# Side-chain replacements in an antibody Fv against a DUF4911 protein

The target is a DUF4911 domain-containing protein from Pseudoalteromonas. Its site comprises a helix bearing glutamates, the loop that follows, and residues near both ends of the chain.

Target sequence: MGSPREYTEHMYEVYFEVGEHENMALRTFEEYLGPDRLGFITPMDHGYLLKVPLQAVPDLVISLSEKNIAVYQVVRFARSKEVWR

Starting Fv: VH: EVQLLESGGGLVQPGGSLRLSCAASGFTLRDSYMSWVRQAPGKGLEWVSSILIRGDRTYYADSVKGRFTISRDNSKNTLYLQMNSLRAEDTAVYYCARTKYNDDDDDDDSAVWGQGTTVTVSS VL: QAVLTQPASLSASPGASASLTCTLRSGFNLFLYIIYWYQQKPGSPPQYLLRYDNESYKQQGSGVPSRFSGSKDASANAGILLISGLQSEDEADYYCMIYYKMKQVFGGGTKLTVL

The two are predicted to dock like this:
């Protein structure tokens, strides 16, 4: 069973449906990904689609919660054909 | 073809001010993460400040917060670093650097460094 | 606070290989970060060498010889710059860097001497 959060190279498309004020969720995603991965964030009508490795999902849920950003859905799709960048 | 040229360095007394400039050519600032990185004599590289040009979001090292201000003038394609309340430990060569953040089609997708400008803070 | 640690110096013979390590402080997982490498020769600005995230996502800087390569060592939480077939012109300071919370974090640098 090793580490409970073994990190993988594979990326997933993950939709975060959020209730944000003044782009606070977007800034949280940008801070997590860094300036070299901003292209992995696609704004949607009610949230954001991210290309991220599996470990990013729990990290981002924690970060959004710590900033009191409402999270209405987190939907993980099949693995992206792009490897994590 | 992409070039960064720093200027504005010089000798200044502690407590003084200096404004550094970084003229960019071969790209527009609009889609860039621009940084100032300094190197004290005989020492390693130390990040000072960055600006994400779209959205004008700025970031500072703890050692310079409240004293330094990064800014830009898109009409002159130039990045600035206003340095106030200078201290001896700010003595360094100051480099301007760029990382592009949103362009998959650009041949220049790595950090580009200028030649540096020297700041000396001495009594 | 993310911290990158590099050995201060490393020596190797011409024609041999040098393996330069860049270790991220425990509590942070280097596999989440793209690691950047720079070379600096005396009197010159740093020059970009390469970046490495994984084998499917890596980039060699323009004009950088293929004998320079990057990798990651999960067990050591470290990035690795491998320089094979060492030449005298490879004698330089080498820095690693990651982006952390929109900020840049540099290692302290390694002085490579080619004997």
């Amino acid at each position: 069973m090793g580490s409970p959060r073994e990190y993988t190279e594979h990326m997933y498309e993950v939709y975060f449906e959020v209730g944000e004020h003044e782009n606070m969720a977007l800034r949280t995603f940008e801070e997590y990904l860094g300036p070299d991965r901003l292209g992995f964030i696609t704004p949607m009508d009610h949230g954001y689609l991210l290309k991220v490795p599996l470990q990013a999902v729990p990290d981002l849920v924690i970060s959004l919660s710590e900033k009191n950003i409402a999270v209405y859905q987190v939907v993980r799709f099949a693995r992206s054909k792009e490897v994590w960048r | 073809e992409v070039q960064l040229l720093e200027s504005g360095g010089g000798l200044v007394q502690p407590g003084g001010s200096l404004r550094l400039s970084c003229a960019a050519s071969g790209f527009t600032l609009r889609d860039s993460y621009m940084s100032w990185v300094r190197q004290a004599p005989g020492k390693g590289l130390e990040w000072v400040s960055s600006i994400l040009i779209r959205g004008d979001r700025t970031y500072y090292a703890d050692s310079v917060k409240g004293r330094f201000t990064i800014s830009r003038d898109n009409s002159k394609n130039t990045l600035y670093l206003q340095m106030n309340s200078l201290r001896a430990e700010d003595t360094a060569v100051y480099y301007c650097a760029r990382t592009k953040y949103n362009d998959d089609d650009d041949d220049d997708d790595s950090a580009v460094w200028g030649q540096g400008t020297t700041v000396t803070v001495s009594s | 606070q993310a911290v990158l640690t590099q050995p201060a110096s490393l020596s190797a013979s011409p024609g041999a290989s040098a393996s330069l390590t860049c270790t991220l402080r425990s509590g942070f997982n280097l596999f989440l970060y793209i690691i950047y490498w720079y070379q600096q020769k005396p009197g010159s600005p740093p020059q970009y060498l390469l970046r490495y995230d994984n084998e499917s996502y890596k980039q060699q800087g323009s004009g950088v010889p293929s004998r320079f390569s990057g990798s990651k060592d999960a067990s050591a939480n470290a990035g690795i710059l491998l320089i094979s077939g060492l030449q005298s012109e490879d004698e330089a300071d080498y820095y690693c860097m990651i982006y952390y919370k929109m900020k840049q974090v540099f290692g302290g640098g390694t002085k490579l001497t080619v004997l």

Numbering is sequential along each chain. Binder residues are marked heavy or light, and all others belong to the target. All structures and binding outcomes are computational predictions, not measurements. Each trial is compared with the parent, the best design up to that point.

## Contacts around P35 and the target's C-terminus

Trial 1 combines heavy Y33M, heavy D104W, light R51E and light Y57Q. In the parent, heavy Y33 rests on P35, while R85 is grazed by heavy D104, lies near the like-charged light R51 and meets light Y57. The variant's predicted affinity sinks far below the parent's. Its position on the target is uncertain, so contacts cannot explain the loss, and no single replacement can be blamed.

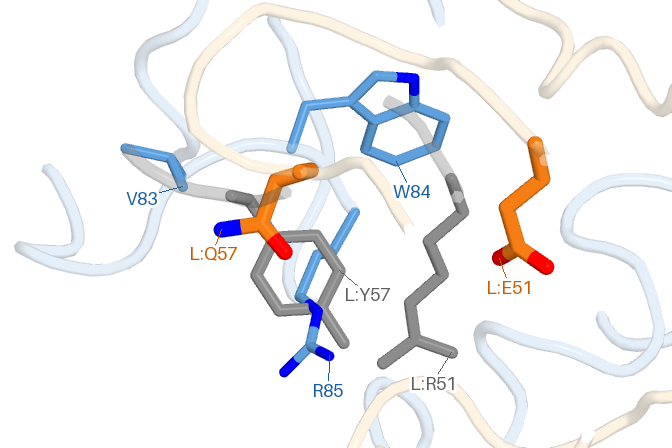
Light Y57Q and light R51E near V83, W84 and R85, with old side chains gray, new ones orange and target residues blue. These views use one predicted model apiece and draw its polar contacts as dashes; only those that persist from model to model count as bonds in the text.

Trial 2 makes light M102N in CDR-L3, where the methionine lies across E30, E31, G34 and P35. Predicted affinity is greatly diminished. No reliable binding geometry emerges, but a short, polar amide plausibly cannot cover the surface that the long thioether does.

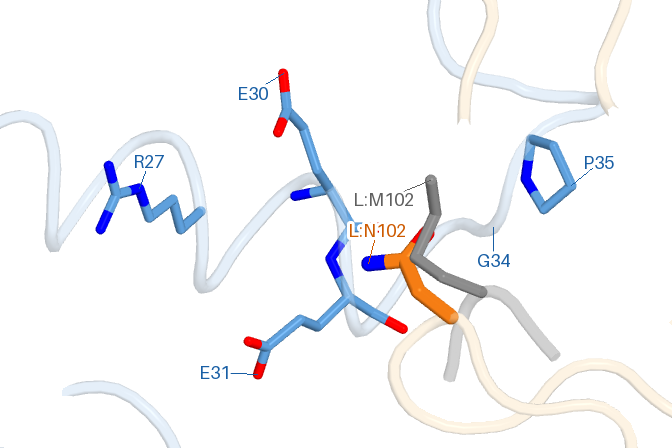
Light M102N with R27, E30, E31, G34 and P35.

Trial 3 makes light D53G in CDR-L2, removing a salt bridge to R37 along with a hydrogen bond and packing against W84. Computed binding strength seems about level with the parent's, and the parent stays. Glycine makes no lasting contact, and heavy Y101 leaves L38. The aspartate's interactions may only just repay the cost of stripping water from its charge.

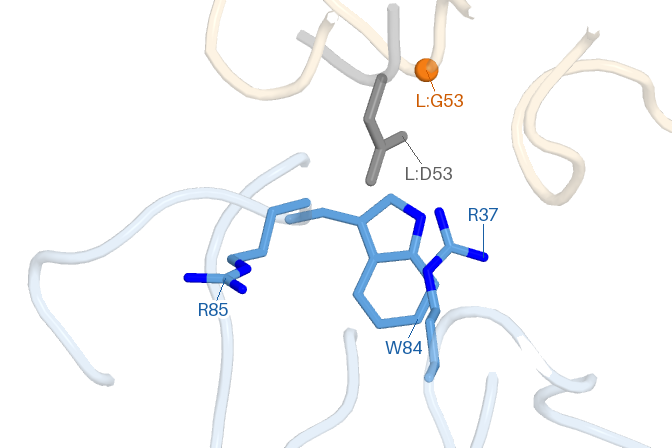
Light D53G with R37, W84 and R85.

## The light chain at D36

Trial 4 makes light Y36N in CDR-L1, replacing a tyrosine hydrogen-bonded to D36. Should the binder carry it, affinity is expected to hold roughly steady, so the parent is kept. The shorter asparagine scarcely reaches D36, and light D53 loses its hydrogen bond to W84, suggesting that neither bond contributes much here.

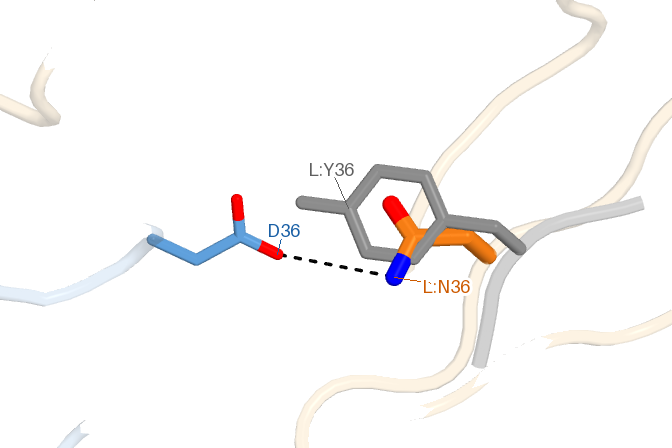
Light Y36N with D36.

Trial 5 makes light Y99H in CDR-L3, where the tyrosine sits against P35 and D36. The replacement gives a greatly improved predicted affinity and is carried forward. Histidine keeps both contacts and adds a hydrogen bond to D36. Elsewhere, heavy Y59 gains packing and a hydrogen bond with E31, while light F31 leaves Y7 and the bond from light D53 to W84 disappears. A compact polar ring probably suits this spot by covering the proline while also engaging the carboxylate.

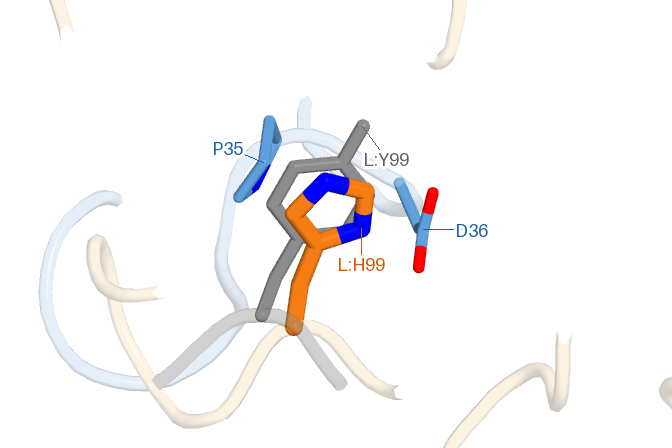
Light Y99H with P35 and D36.

## The target's N-terminal edge and the end of the helix

Trial 6 makes light F31R in CDR-L1, whose phenylalanine now touches T8. The modelled effect on binding is negligible, and the parent stands. Arginine lies against E9 and forms a salt bridge with it, but an ion pair at the rim may be worth no more than the aromatic contact it displaces.

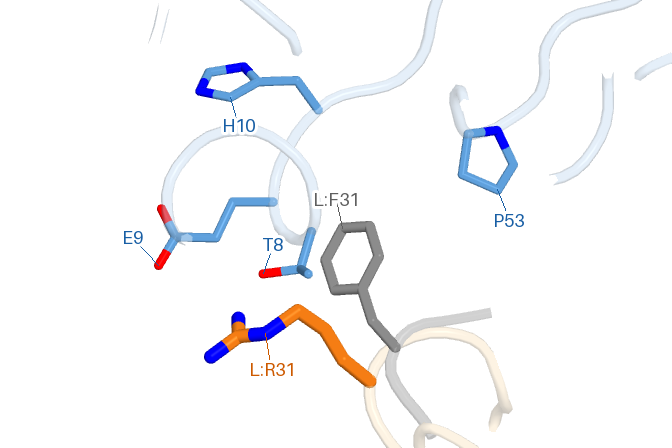
Light F31R with T8, E9, H10 and P53.

Trial 7 makes light K101H in CDR-L3, where lysine only brushes E31, Y32, G34 and P35. The variant's predicted affinity rises above the parent's, and it becomes the new parent. Histidine settles against Y32 and hydrogen-bonds to its backbone. Heavy R57 also gains a salt bridge to E31, and light N29 a hydrogen bond to the T8 backbone. The benefit likely comes from exchanging a mobile chain for a ring with a defined partner.

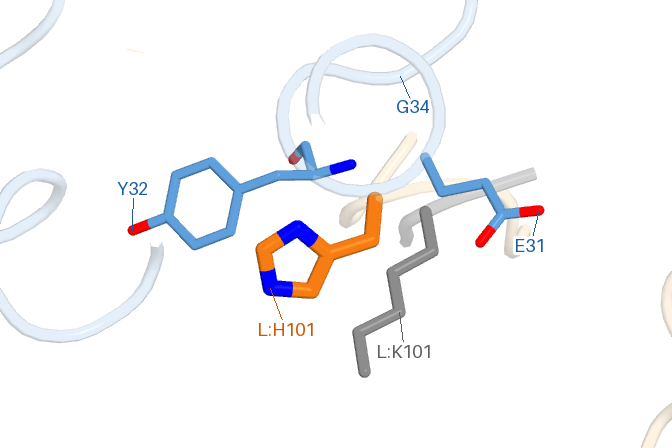
Light K101H with E31, Y32 and G34.

## CDR-L3 and CDR-H2 along the helix

Trial 8 combines heavy R57D, light H99W, light H101F and light M102H. Heavy R57 lies against the like-charged R27 and pairs with E31. Light H99 engages P35 and D36, light H101 holds Y32, and light M102 covers E31 and G34. Predicted affinity is sharply diminished. The variant cannot be placed reliably, so the cause is unresolved, although disturbing several neighboring CDR-L3 contacts and bringing an acid near E31 could both matter.

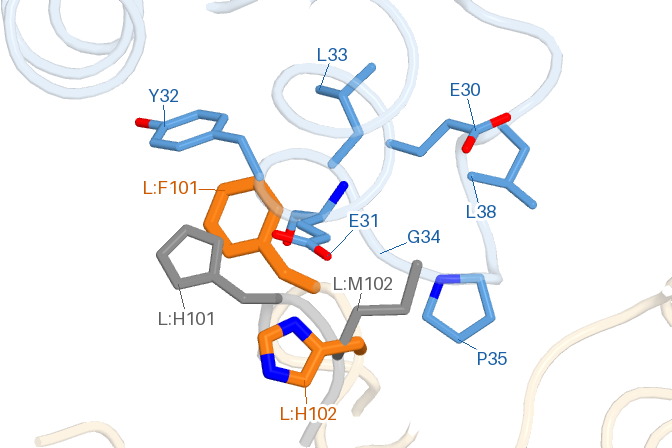
Light H101F and light M102H, laid onto the parent's pose, with E30, E31, Y32, L33, G34, P35 and L38.

Trial 9 makes light M102L, changing only the methionine over E31 and G34. Computed binding strength seems far lower than the parent's. Leucine still meets both residues, as well as P35, but the hydrogen bonds from heavy Y59 to E31 and from light N29 to T8 vanish. Together with the asparagine result, this suggests that the position needs methionine's flexible, unbranched reach, and that hydrophobicity alone is insufficient.

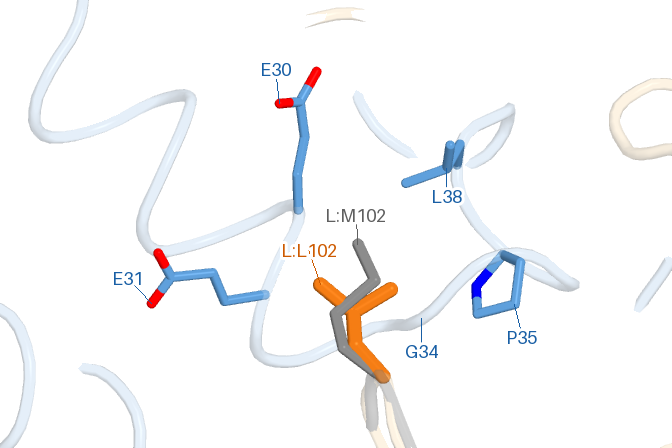
Light M102L with E30, E31, G34, P35 and L38.

Trial 10 combines heavy T28S, heavy G55R, heavy R57Y and heavy N102D. Of the old residues, only heavy R57 makes persistent contacts, with R27 and E31. With this set, affinity is expected to rise, and all four replacements are carried forward. Heavy R55 forms a salt bridge to E30, while heavy Y57 rests on R27 and hydrogen-bonds to E30. Heavy S28 and heavy D102 find no stable partner, and light N29 loses its bond to T8. Moving the positive charge within CDR-H2 plausibly relieves repulsion from R27 while still engaging an acid, though no replacement is tested alone.

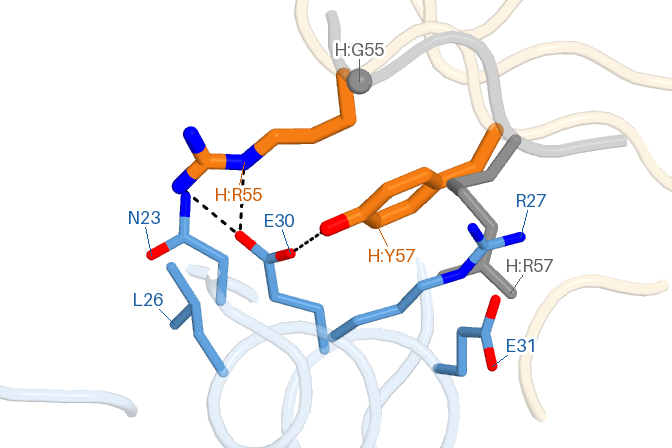
Heavy R57Y and heavy G55R with N23, L26, R27, E30 and E31.

## The P35 to L38 loop and its surroundings

Trial 11 makes light H99F, replacing the histidine that contacts P35 and hydrogen-bonds to D36. The replacement compromises predicted affinity. Phenylalanine retains only P35, and the binder shifts: light H101 releases Y32 and light I34 leaves D36. Light F31 reaches T8, light L32 reaches Q55 and light R51 forms a salt bridge with D36, apparently without compensating. A ring unable to donate a hydrogen bond probably anchors this arrangement less well.

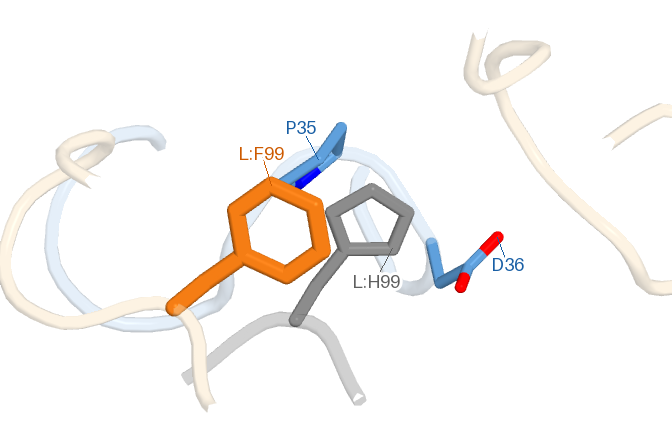
Light H99F with P35 and D36.

Trial 12 makes light S56E at a CDR-L2 position with no lasting contact in the parent. The modelled effect is essentially neutral, and the replacement is not kept. Light F31 gains E9 and light I34 loses R37, but the glutamate finds no partner and presumably faces solvent.

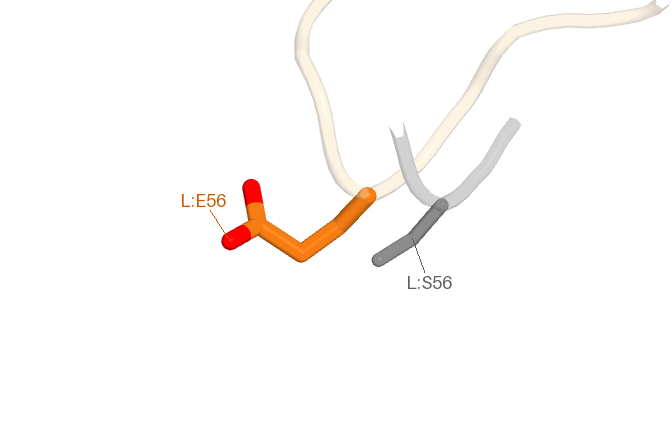
Light S56E, with no target residue close enough to draw.

Trial 13 combines heavy Y101V, light N29R, light D53A and light H99F. Heavy Y101 in CDR-H3 covers P35 and L38, light N29 skims T8 and E9, light D53 pairs with R37, and light H99 engages P35 and D36. The variant's predicted affinity stays about level, leaving the parent in place.

In a shifted pose, heavy V101 keeps L38, light R29 grazes Q55, light A53 meets R85 and light F99 keeps P35. Light H101 loses its bond to Y32, light L32 leaves P53 and light Y36 no longer presses against D36. However, heavy D102 now contacts L38 and hydrogen-bonds to the backbones of P35 and L38. These gains may offset the cost that light H99F carries alone.

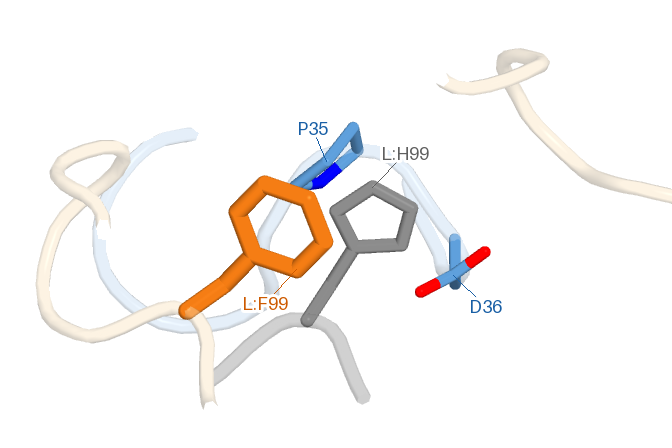
Light H99F with P35 and D36.

## The CDR-H2 and CDR-L2 flanks

Trial 14 makes heavy I53V in CDR-H2, where isoleucine has no persistent target contact. Predicted affinity is approximately retained, and the parent is unchanged. Valine likewise stays clear of the target, which probably explains why the trimming is tolerated.

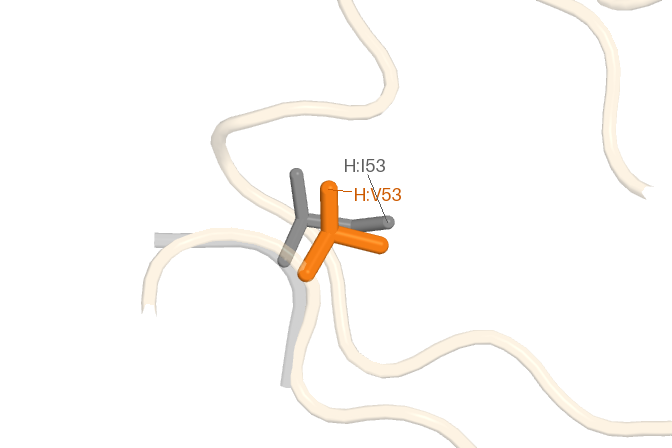
Heavy I53V, with no target residue near enough to show.

Trial 15 combines heavy R55S, heavy Y59F, light D53E and light N54D. In the parent, heavy R55 pairs with E30, heavy Y59 hydrogen-bonds to E31, light D53 pairs with R37 and light N54 brushes V83. Computed binding strength seems much lower than the parent's. Heavy S55 makes a backbone hydrogen bond with R27, heavy F59 touches E31 without bonding, light E53 preserves the salt bridge and light D54 has no stable partner. Heavy Y57 also loses its bond to E30 and light I34 leaves R37, while light M102 gains E30. Lost polar contacts to the helix glutamates are a likely cause, although the replacements are not separated.

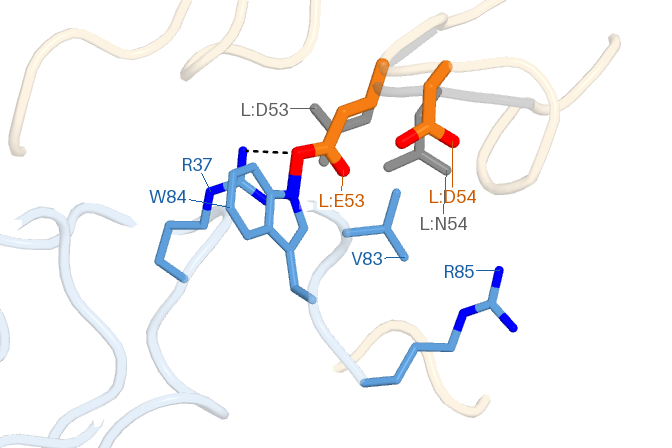
Light D53E and light N54D with R37, V83, W84 and R85.

## The whole interface

The best design is that of trial 10, carrying heavy T28S, heavy G55R, heavy R57Y, heavy N102D, light Y99H and light K101H. Its interface is modelled with confidence, and its predicted binding is far better than that of the starting Fv.

Final Fv: VH: EVQLLESGGGLVQPGGSLRLSCAASGFSLRDSYMSWVRQAPGKGLEWVSSILIRRDYTYYADSVKGRFTISRDNSKNTLYLQMNSLRAEDTAVYYCARTKYDDDDDDDDSAVWGQGTTVTVSS VL: QAVLTQPASLSASPGASASLTCTLRSGFNLFLYIIYWYQQKPGSPPQYLLRYDNESYKQQGSGVPSRFSGSKDASANAGILLISGLQSEDEADYYCMIHYHMKQVFGGGTKLTVL

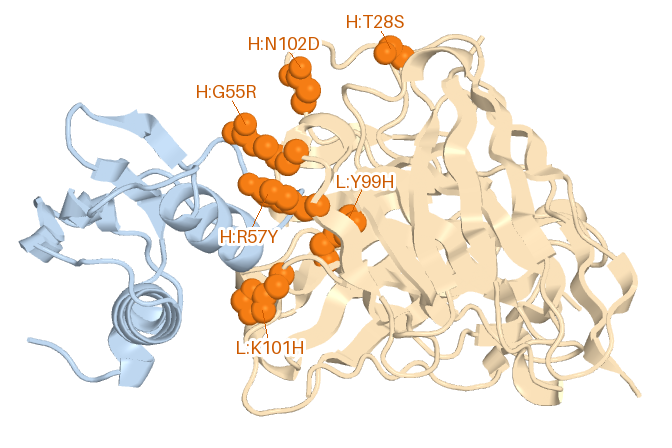
The final complex, with the target pale blue, the binder pale orange and side chains that differ from the start as orange spheres.

The predictions favor a binder whose CDR-L3 fits closely where the helix turns into the loop. Light position 99 does best with histidine, which covers P35 and hydrogen-bonds to D36. Light position 101 favors histidine against Y32, and light position 102 favors methionine across E31, G34 and P35. Along the helix, grouped replacements support arginine at heavy 55 and tyrosines at heavy 57 and heavy 59 as partners for E30 and E31. Heavy Y33, heavy L52 and heavy Y101 supply nonpolar cover for P35 and L38, though none is varied alone.

Light positions 31, 36, 53 and 56 and heavy position 53 tolerate the single replacements tried, so a salt bridge or hydrogen bond does not by itself mark an important residue. The predictions disfavor shorter, branched side chains at light 102, a nonpolar ring at light 99 without compensating contacts, and sets of replacements that strip E30 and E31 of their polar partners.